# Substitutions in a nanobody against cytidylate kinase

The target is cytidylate kinase from *Hungatella hathewayi*: MERAITISREFGSGGRELGVRLAESLGIPFYDKELISMAAEESDMPEDAFLHYDENMPLIKDPLDRHFYSPFSSIYQVPMSDQIFLAQSRVIRKLAEQGPCVIVGRCADMVLENSVNLFIYAKMKDRIRRMNSLETGVDPVKMESRIREVDRKRKDYYQYYTGNEWGKAQNYHLSLESGLVGVDGCLKAVLAYLESVQ

The starting nanobody, numbered sequentially rather than by an antibody scheme: DVQLVESGGGVVQPGGSLRLSCVASGYTSPIELSGWYRQAPGKEREKVAHIVTERIINYADSAKGRFTISRDESKNTVYLQMNSLRPEDTAAYYCRAIFSTSYIDYWGQGTLVTVSS

This is the structural model for those sequences.
Amino acid sequence: MERAITISREFGSGGRELGVRLAESLGIPFYDKELISMAAEESDMPEDAFLHYDENMPLIKDPLDRHFYSPFSSIYQVPMSDQIFLAQSRVIRKLAEQGPCVIVGRCADMVLENSVNLFIYAKMKDRIRRMNSLETGVDPVKMESRIREVDRKRKDYYQYYTGNEWGKAQNYHLSLESGLVGVDGCLKAVLAYLESVQ
Amino acid sequence: DVQLVESGGGVVQPGGSLRLSCVASGYTSPIELSGWYRQAPGKEREKVAHIVTERIINYADSAKGRFTISRDESKNTVYLQMNSLRPEDTAAYYCRAIFSTSYIDYWGQGTLVTVSS
Repeated sequence: MERAITISREFGSGGRELGVRLAESLGIPFYDKELISMAAEESDMPEDAFLHYDENMPLIKDPLDRHFYSPFSSIYQVPMSDQIFLAQSRVIRKLAEQGPCVIVGRCADMVLENSVNLFIYAKMKDRIRRMNSLETGVDPVKMESRIREVDRKRKDYYQYYTGNEWGKAQNYHLSLESGLVGVDGCLKAVLAYLESVQ
Repeated sequence: DVQLVESGGGVVQPGGSLRLSCVASGYTSPIELSGWYRQAPGKEREKVAHIVTERIINYADSAKGRFTISRDESKNTVYLQMNSLRPEDTAAYYCRAIFSTSYIDYWGQGTLVTVSS
């Protein structure tokens, strides 16, 4: 496998788990949370700012972005979200140059020029079931609201930086519904697809 | 001594066109993000368009289909072609750049665009 593989995903669809298993099956590195630490090192910015803005476009009133949207600002400050996106993008490009890898989210499908781009989705009921089985101690009644909020943040982030519609099938090489076949079925489909990639 | 100098603003009738230019000088590294932003009187500054990582282009909904951002690397110039201008496009337009080595944000002084009949 000579190309990076990017995975965009709806929250609770199993896309991250697919990414881990795909990387194991291909014997290549997997990157998700590691991007946060790497980008903080690259940019000399605090890691907690990266956690706050990771795949997130906070509201205009967010104190960390305040200077960019303030009518009183002379506007010599980069909005924190833009700094974080650019730092992560540089890390993503460096990692893909080192060899094939699996990268989750962070607009990697658009940041990289020659990656195989996946989108993993599932019906809300399947995502609620999956997340309830994985997260004990979380109020199950609030799980749907949490899923919708995470998806909204991911969609807003992706569309703000790329201009493309998040999750639109035409924007990816392979989009898979995970509720019917599970992560195992998705893995088989991806591996079969990759055999045809030149 | 990084400087961004905008030009091309002015007064135009509705339906008209303007081309804004932003020339960058005094820098030592490549541009990672360049863009055009605007601020109408009494309103907050908003993105009109940007180019990120030299090739990813995005427009605000208000600009899609009417405005085109582009860059000429040989001249270190970022353009905004504005067509089908409307009175609500009246604003100060600012050029923005972020360079690859420092993530320091630079802004031009702005160029005024007035669209009135």

Every structure and every verdict on binding here comes from computation, not from experiment.

## CDR3 and its surroundings

Round 1 paired V52I in CDR2 with Y103N in CDR3, and the design ranked higher than the start. The longer I52 kept its contact with target F85 and also reached Y161. Binder Y103 had rested against target S43, L86 and A87 and hydrogen-bonded to R90, whereas N103 paired its backbone with that of target V78. The nanobody settled into a new position, where its E32 formed a salt bridge with target R90 and its W107 left target F68 for a backbone bond with S74. Removing the tyrosine may have allowed this move, but neither substitution was tested alone. The pair became the template, the design on which the next changes were made.

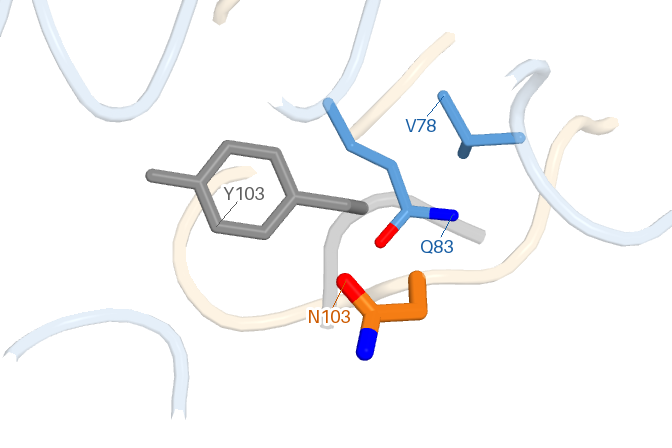
Binder Y103N near target V78 and Q83, with the old binder laid onto the new pose, the old side chain in gray, the new one in orange and target residues in blue. Here and below, any dashes link polar atoms that lie close in one sampled model; some don't hold up in repeat predictions, and the text doesn't count them.

In round 2, D105E in CDR3 was predicted to boost binding. Like the aspartate, the glutamate lay against target Y76 and V78 and shared a backbone hydrogen bond with Y76, but it also formed a salt bridge with target R66. The charge was unchanged, so the longer reach probably mattered. E105 joined the template.

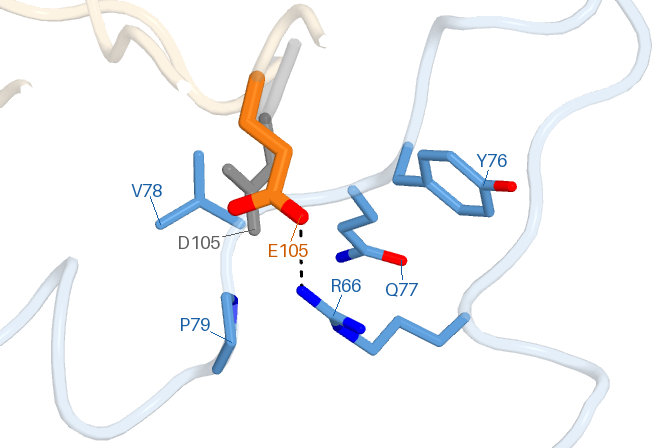
Binder D105E beside target R66 and Y76 through P79.

Round 3 combined I98F and I104L in CDR3 and was predicted to destabilize the complex severely. Binder residue 98 still touched target V78 and L86, residue 104 still touched target I75, and binder N103 even gained a contact with target Q83. These contacts did not explain the drop, and the template stayed as it was.

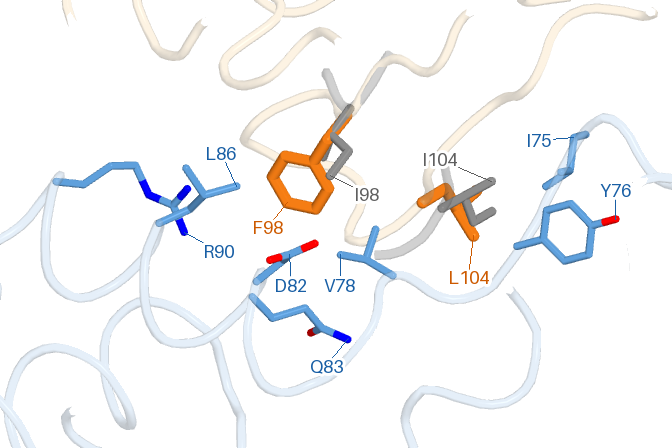
Binder I98F and I104L among target I75, V78, L86 and their neighbors.

With I104Y and Y106K, round 4 ranked lower. Both original CDR3 side chains had leaned on target I75. The bulkier Y104 only grazed target I75, Y76 and V78, while K106 found no lasting partner, and binder W107 lost its backbone bond to target S74. Nonpolar cover for I75 may help hold the two backbones together. The pair was dropped.

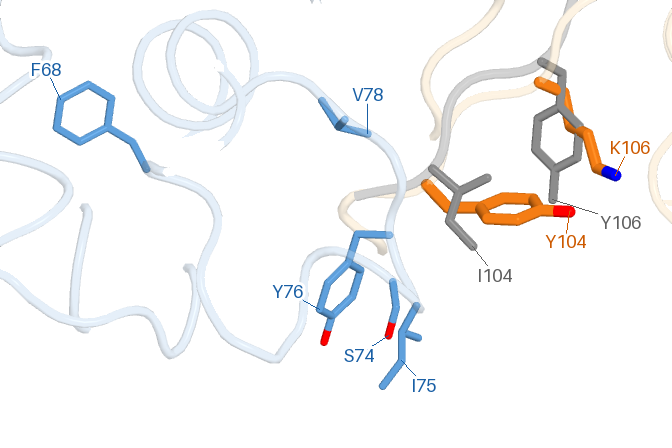
Binder I104Y and Y106K near target F68, S74, I75, Y76 and V78.

Round 5 introduced R96L and I98L in CDR3, which were predicted to diminish binding sharply. The nanobody could no longer be placed reliably, so its new contacts were unknown. In the template, binder R96 formed a salt bridge with target D82, and I98 sat against target V78 and L86. Leucine cannot pair with an acid and branches differently from isoleucine, so either change could have been responsible. Neither was kept.

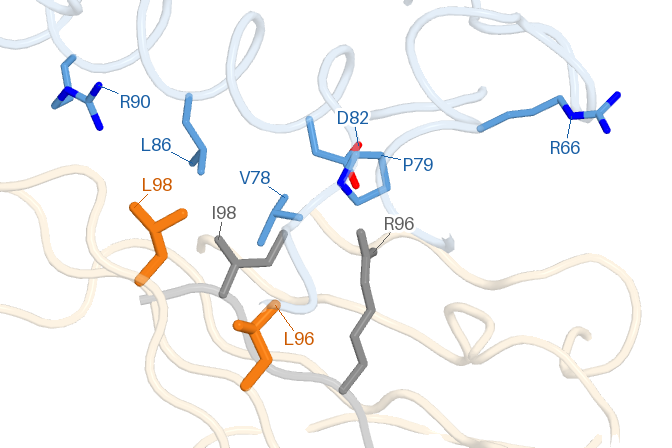
Binder R96L and I98L with target V78, D82, L86 and nearby residues.

E105F, in round 6, left the ranking essentially unchanged. The ring gave up the salt bridge to target R66 but kept the backbone bond to Y76 and spread along Y76, Q77, V78 and P79. Nearby, binder Y106 and W107 lost their hold on target I75 and S74. Broader packing may have offset these losses, suggesting that position 105 needed reach more than a particular charge. The template retained glutamate.

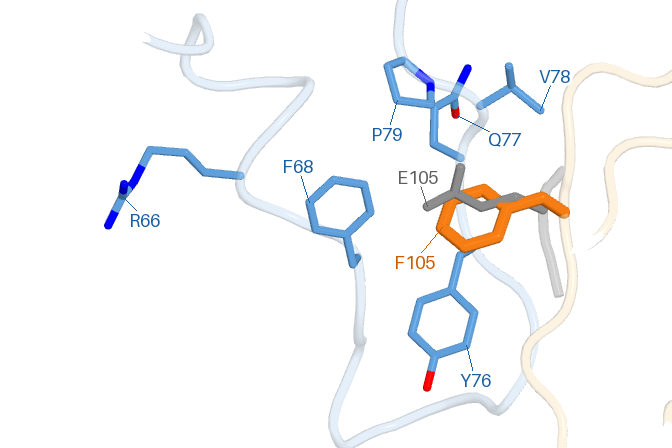
Binder E105F alongside target R66, F68 and Y76 through P79.

## CDR2 and the hydrophobic face around target L86

Round 7 tested N58I in CDR2 with Y106I in CDR3, and it ranked far lower. Binder N58 had hydrogen-bonded to the backbone of target Q159 and Y160. Isoleucine, lacking the amide, simply rested against target Y161 and T162, and binder H50 lost its contacts with Y161. Since I106 still touched target I75, the disrupted polar network was the likelier cause, though it was not isolated. The template was unchanged.

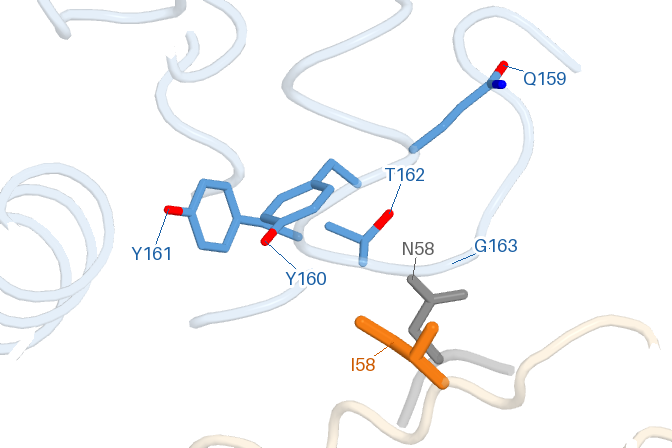
Binder N58I beside target Q159 through G163.

The CDR1 substitution E32D, in round 8, was predicted to destabilize the complex. Aspartate preserved the salt bridge with target R90 and the contact with L86, but no longer lay against the arginine. A new contact between binder T53 and target R93 did not make up for it. Charge alone was apparently insufficient without glutamate's length, and E32 stayed.

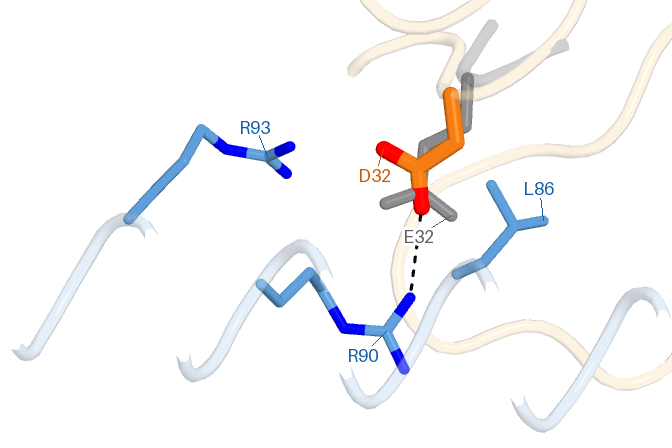
Binder E32D with target L86, R90 and R93.

In round 9, I56P in CDR2 and N103G in CDR3 were predicted to diminish binding greatly. Proline touched the same target residues as isoleucine, M110, V111 and T162, and glycine kept the backbone bond to target V78. However, binder R55 lost its hydrogen bond to the backbone of target V111, and binder E105 slipped off target V78. Proline restricts a backbone and glycine loosens it, so either may have disturbed its neighbors. Both were discarded.

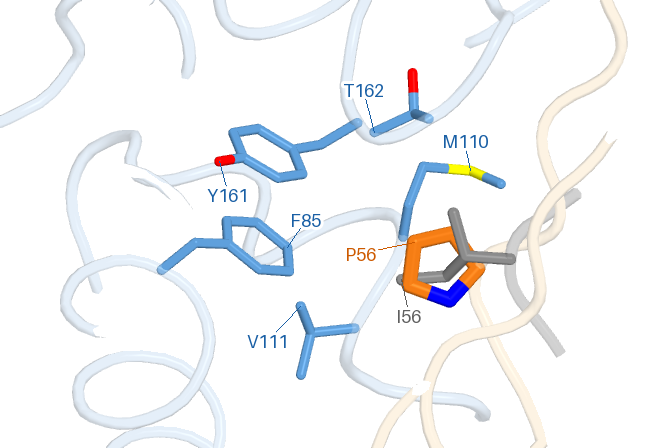
Binder I56P near target F85, M110, V111, Y161 and T162.

N58T and N103D followed in round 10 and ranked much lower. Binder T58 still made hydrogen bonds, but to the backbone of target Y161, T162 and G163 instead of Q159 and Y160. Binder R55 again lost its bond to target V111, while D103 remained paired with target V78. The displaced bonds or the added negative charge could have been costly, and the template was left alone.

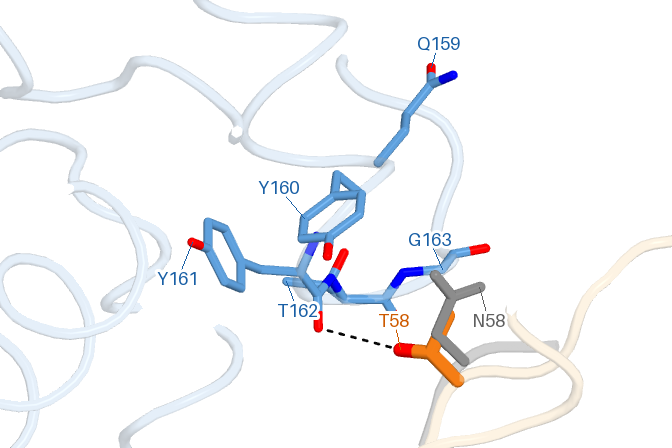
Binder N58T beside target Q159 through G163.

Round 11 made two CDR2 substitutions, I56S and N58E, with a large predicted destabilization of the complex. The small, polar serine only brushed target M110, Y161 and T162. Glutamate lay against target Y160 and G163 without the asparagine's hydrogen bonds, as expected of a side chain that cannot donate to backbone carbonyls. Binder K47 and R55 also lost backbone bonds, to target Y160 and V111 respectively, despite a few gains nearby. The pair was set aside.

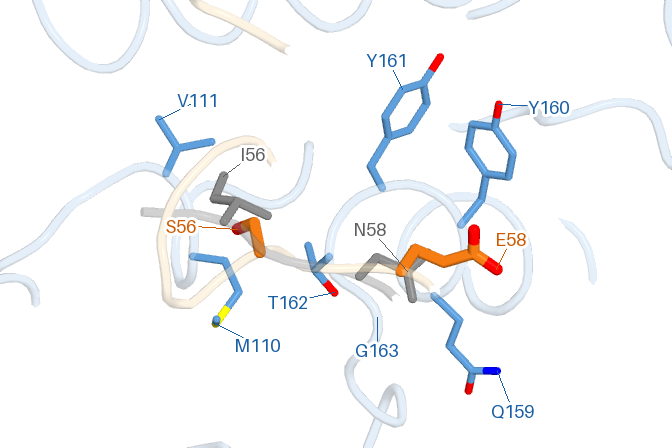
Binder I56S and N58E with target M110, V111 and Q159 through G163.

Round 12 tried I98F alone, and it ranked lower. The ring still met target V78 and L86, but the nanobody moved, breaking the bonds from its K47, N103 and W107 to the backbone of target Y160, V78 and S74, respectively. Phenylalanine was probably too bulky for this spot. The drop was smaller than in round 3, suggesting that I104L had added to the cost there. I98 remained.

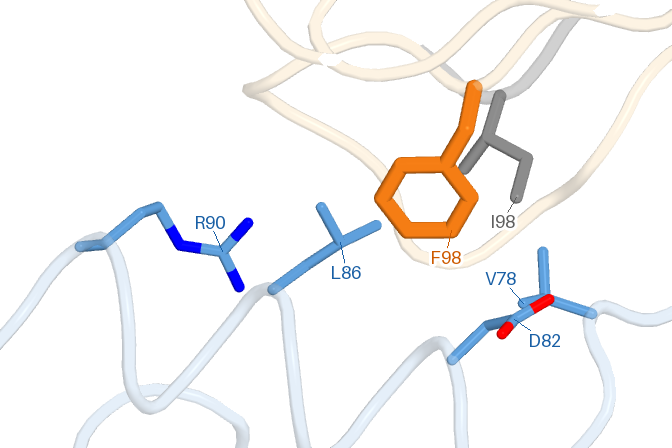
Binder I98F among target V78, D82, L86 and R90.

Together, E32Q in CDR1 and I56V in CDR2 were predicted to diminish binding in round 13. Glutamine replaced the salt bridge to target R90 with a neutral hydrogen bond and no longer lay along that arginine. The shorter valine touched target M110 and T162 but not V111. Binder K47, R55 and N58 each lost a bond to the target backbone. Less charge at one site and less filling at the other were both plausible causes, and neither substitution was retained.

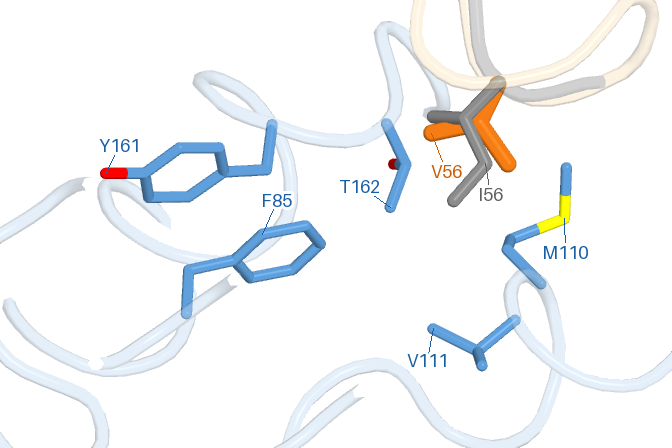
Binder I56V near target F85, M110, V111, Y161 and T162.

## Around target R90, M110 and V78

Round 14 brought T101K to CDR3 and was predicted to stabilize the complex. The threonine had only rested against target R90. Lysine kept that contact and extended to a salt bridge with target E42. Its long, flexible chain probably let it lie beside the arginine while carrying its charge to the acid. K101 entered the template.

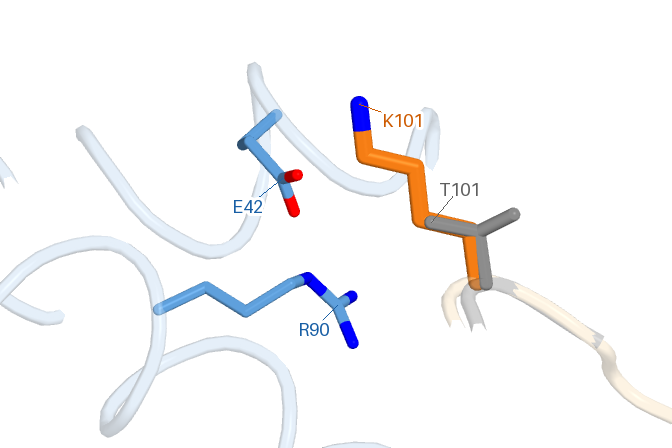
Binder T101K with target E42 and R90.

L33M in CDR1 and I56M in CDR2, tested in round 15, were predicted to boost binding. Binder M33 added target D82 to the leucine's contact with L86, while M56 covered target M110, V111 and T162 as isoleucine had. Around it, binder H50 bonded to the backbone of target Y160, and binder I52 and R55 settled against target Y161 and M110, although H50 and N58 each lost some packing. Unbranched methionines may have adapted better to these surfaces, but their contributions could not be separated. Both were carried forward.

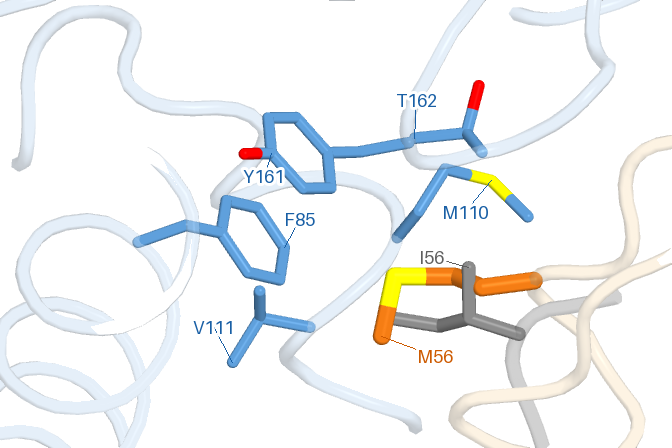
Binder I56M near target F85, M110, V111, Y161 and T162.

M56F ranked far lower in round 16. The ring kept the methionine's partners and added target F85, and binder R55 regained its bond to target V111. Yet binder I52, R55 and E32 lost packing against target Y161, M110 and R90, respectively. A rigid ring may have won its extra contact by displacing the residues around it. The template kept M56.

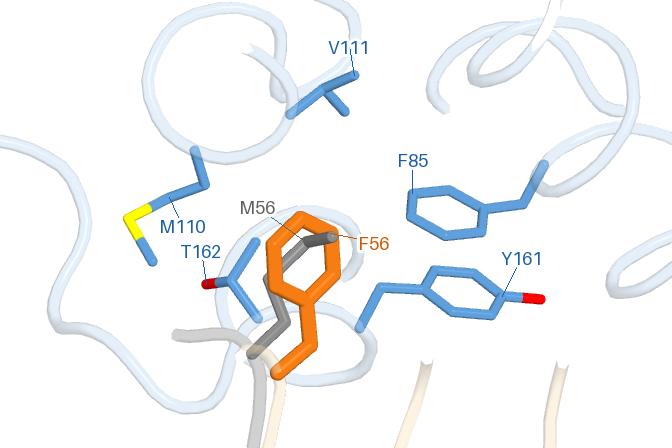
Binder M56F near target F85, M110, V111, Y161 and T162.

In round 17, R55V in CDR2 and Y106S in CDR3 were predicted to destabilize the complex. Valine still touched target M110 but could not reproduce the arginine's hydrogen bonds to the backbone of M110 and L112. Serine let go of target I75, and binder W107 lost its bond to target S74, echoing round 4. Binder M33 and N58 also lost contacts. Either substitution could have contributed, and neither was adopted.

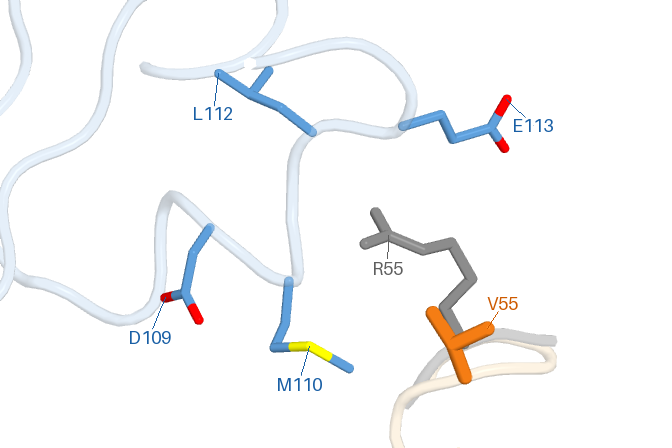
Binder R55V with target D109, M110, L112 and E113.

Round 18 paired I98V with N103I in CDR3 and had no clear effect on predicted binding. The smaller valine still reached target V78 and L86. Binder I103 kept the backbone bond to target V78 and added a contact with Q83, while binder M33 lost target L86. Both changes seemed tolerable, though opposing effects could have canceled out. The template did not change.

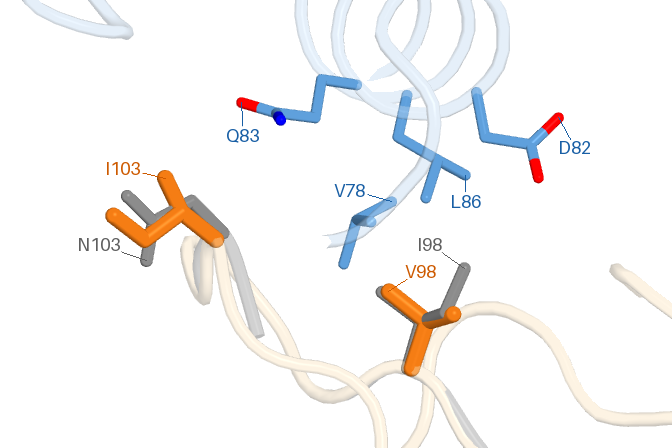
Binder I98V and N103I among target V78, D82, Q83 and L86.

## The interface as a whole

The best design was the template from round 15, carrying L33M, V52I, I56M, T101K, Y103N and D105E. It ranked far higher than the start, and its interface was predicted with confidence.

Its sequence: DVQLVESGGGVVQPGGSLRLSCVASGYTSPIEMSGWYRQAPGKEREKVAHIITERMINYADSAKGRFTISRDESKNTVYLQMNSLRPEDTAAYYCRAIFSKSNIEYWGQGTLVTVSS

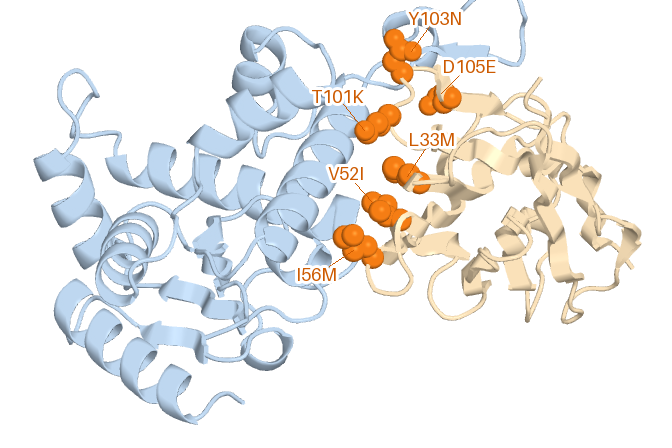
The whole final complex, with the target in pale blue, the binder in pale orange and the side chains that differ from the start as orange spheres.

The predictions favored a CDR3 whose backbone paired with the target's, through binder residues 103, 105 and 107 against target V78, Y76 and S74. Binder I104 and Y106 supplied nonpolar cover for target I75. Position 105 did best with a side chain longer than aspartate, either phenylalanine or glutamate, which in the final model hydrogen-bonded to target H67.

On the hydrophobic surfaces, the models preferred moderately sized, nonaromatic side chains: isoleucine or perhaps valine at binder position 98 against target V78 and L86, M33 against L86, I52 against F85 and Y161, and M56 against M110, V111 and T162. Around these, long charged residues were favored, with binder E32 meeting target R90 and R93, R96 meeting D82, and K101 meeting E42. The exposed target backbone near M110 and Q159 through Y161 was matched by hydrogen-bond donors at binder R55, H50 and N58.

The predictions argued most directly against phenylalanine at binder positions 56 and 98 and against shortening E32. Evidence from paired substitutions also discouraged replacing N58, R55 or R96, placing proline or a small residue at 56, and leaving target I75 uncovered. Throughout, an added contact tended not to help when it came at the expense of neighboring packing or backbone bonds.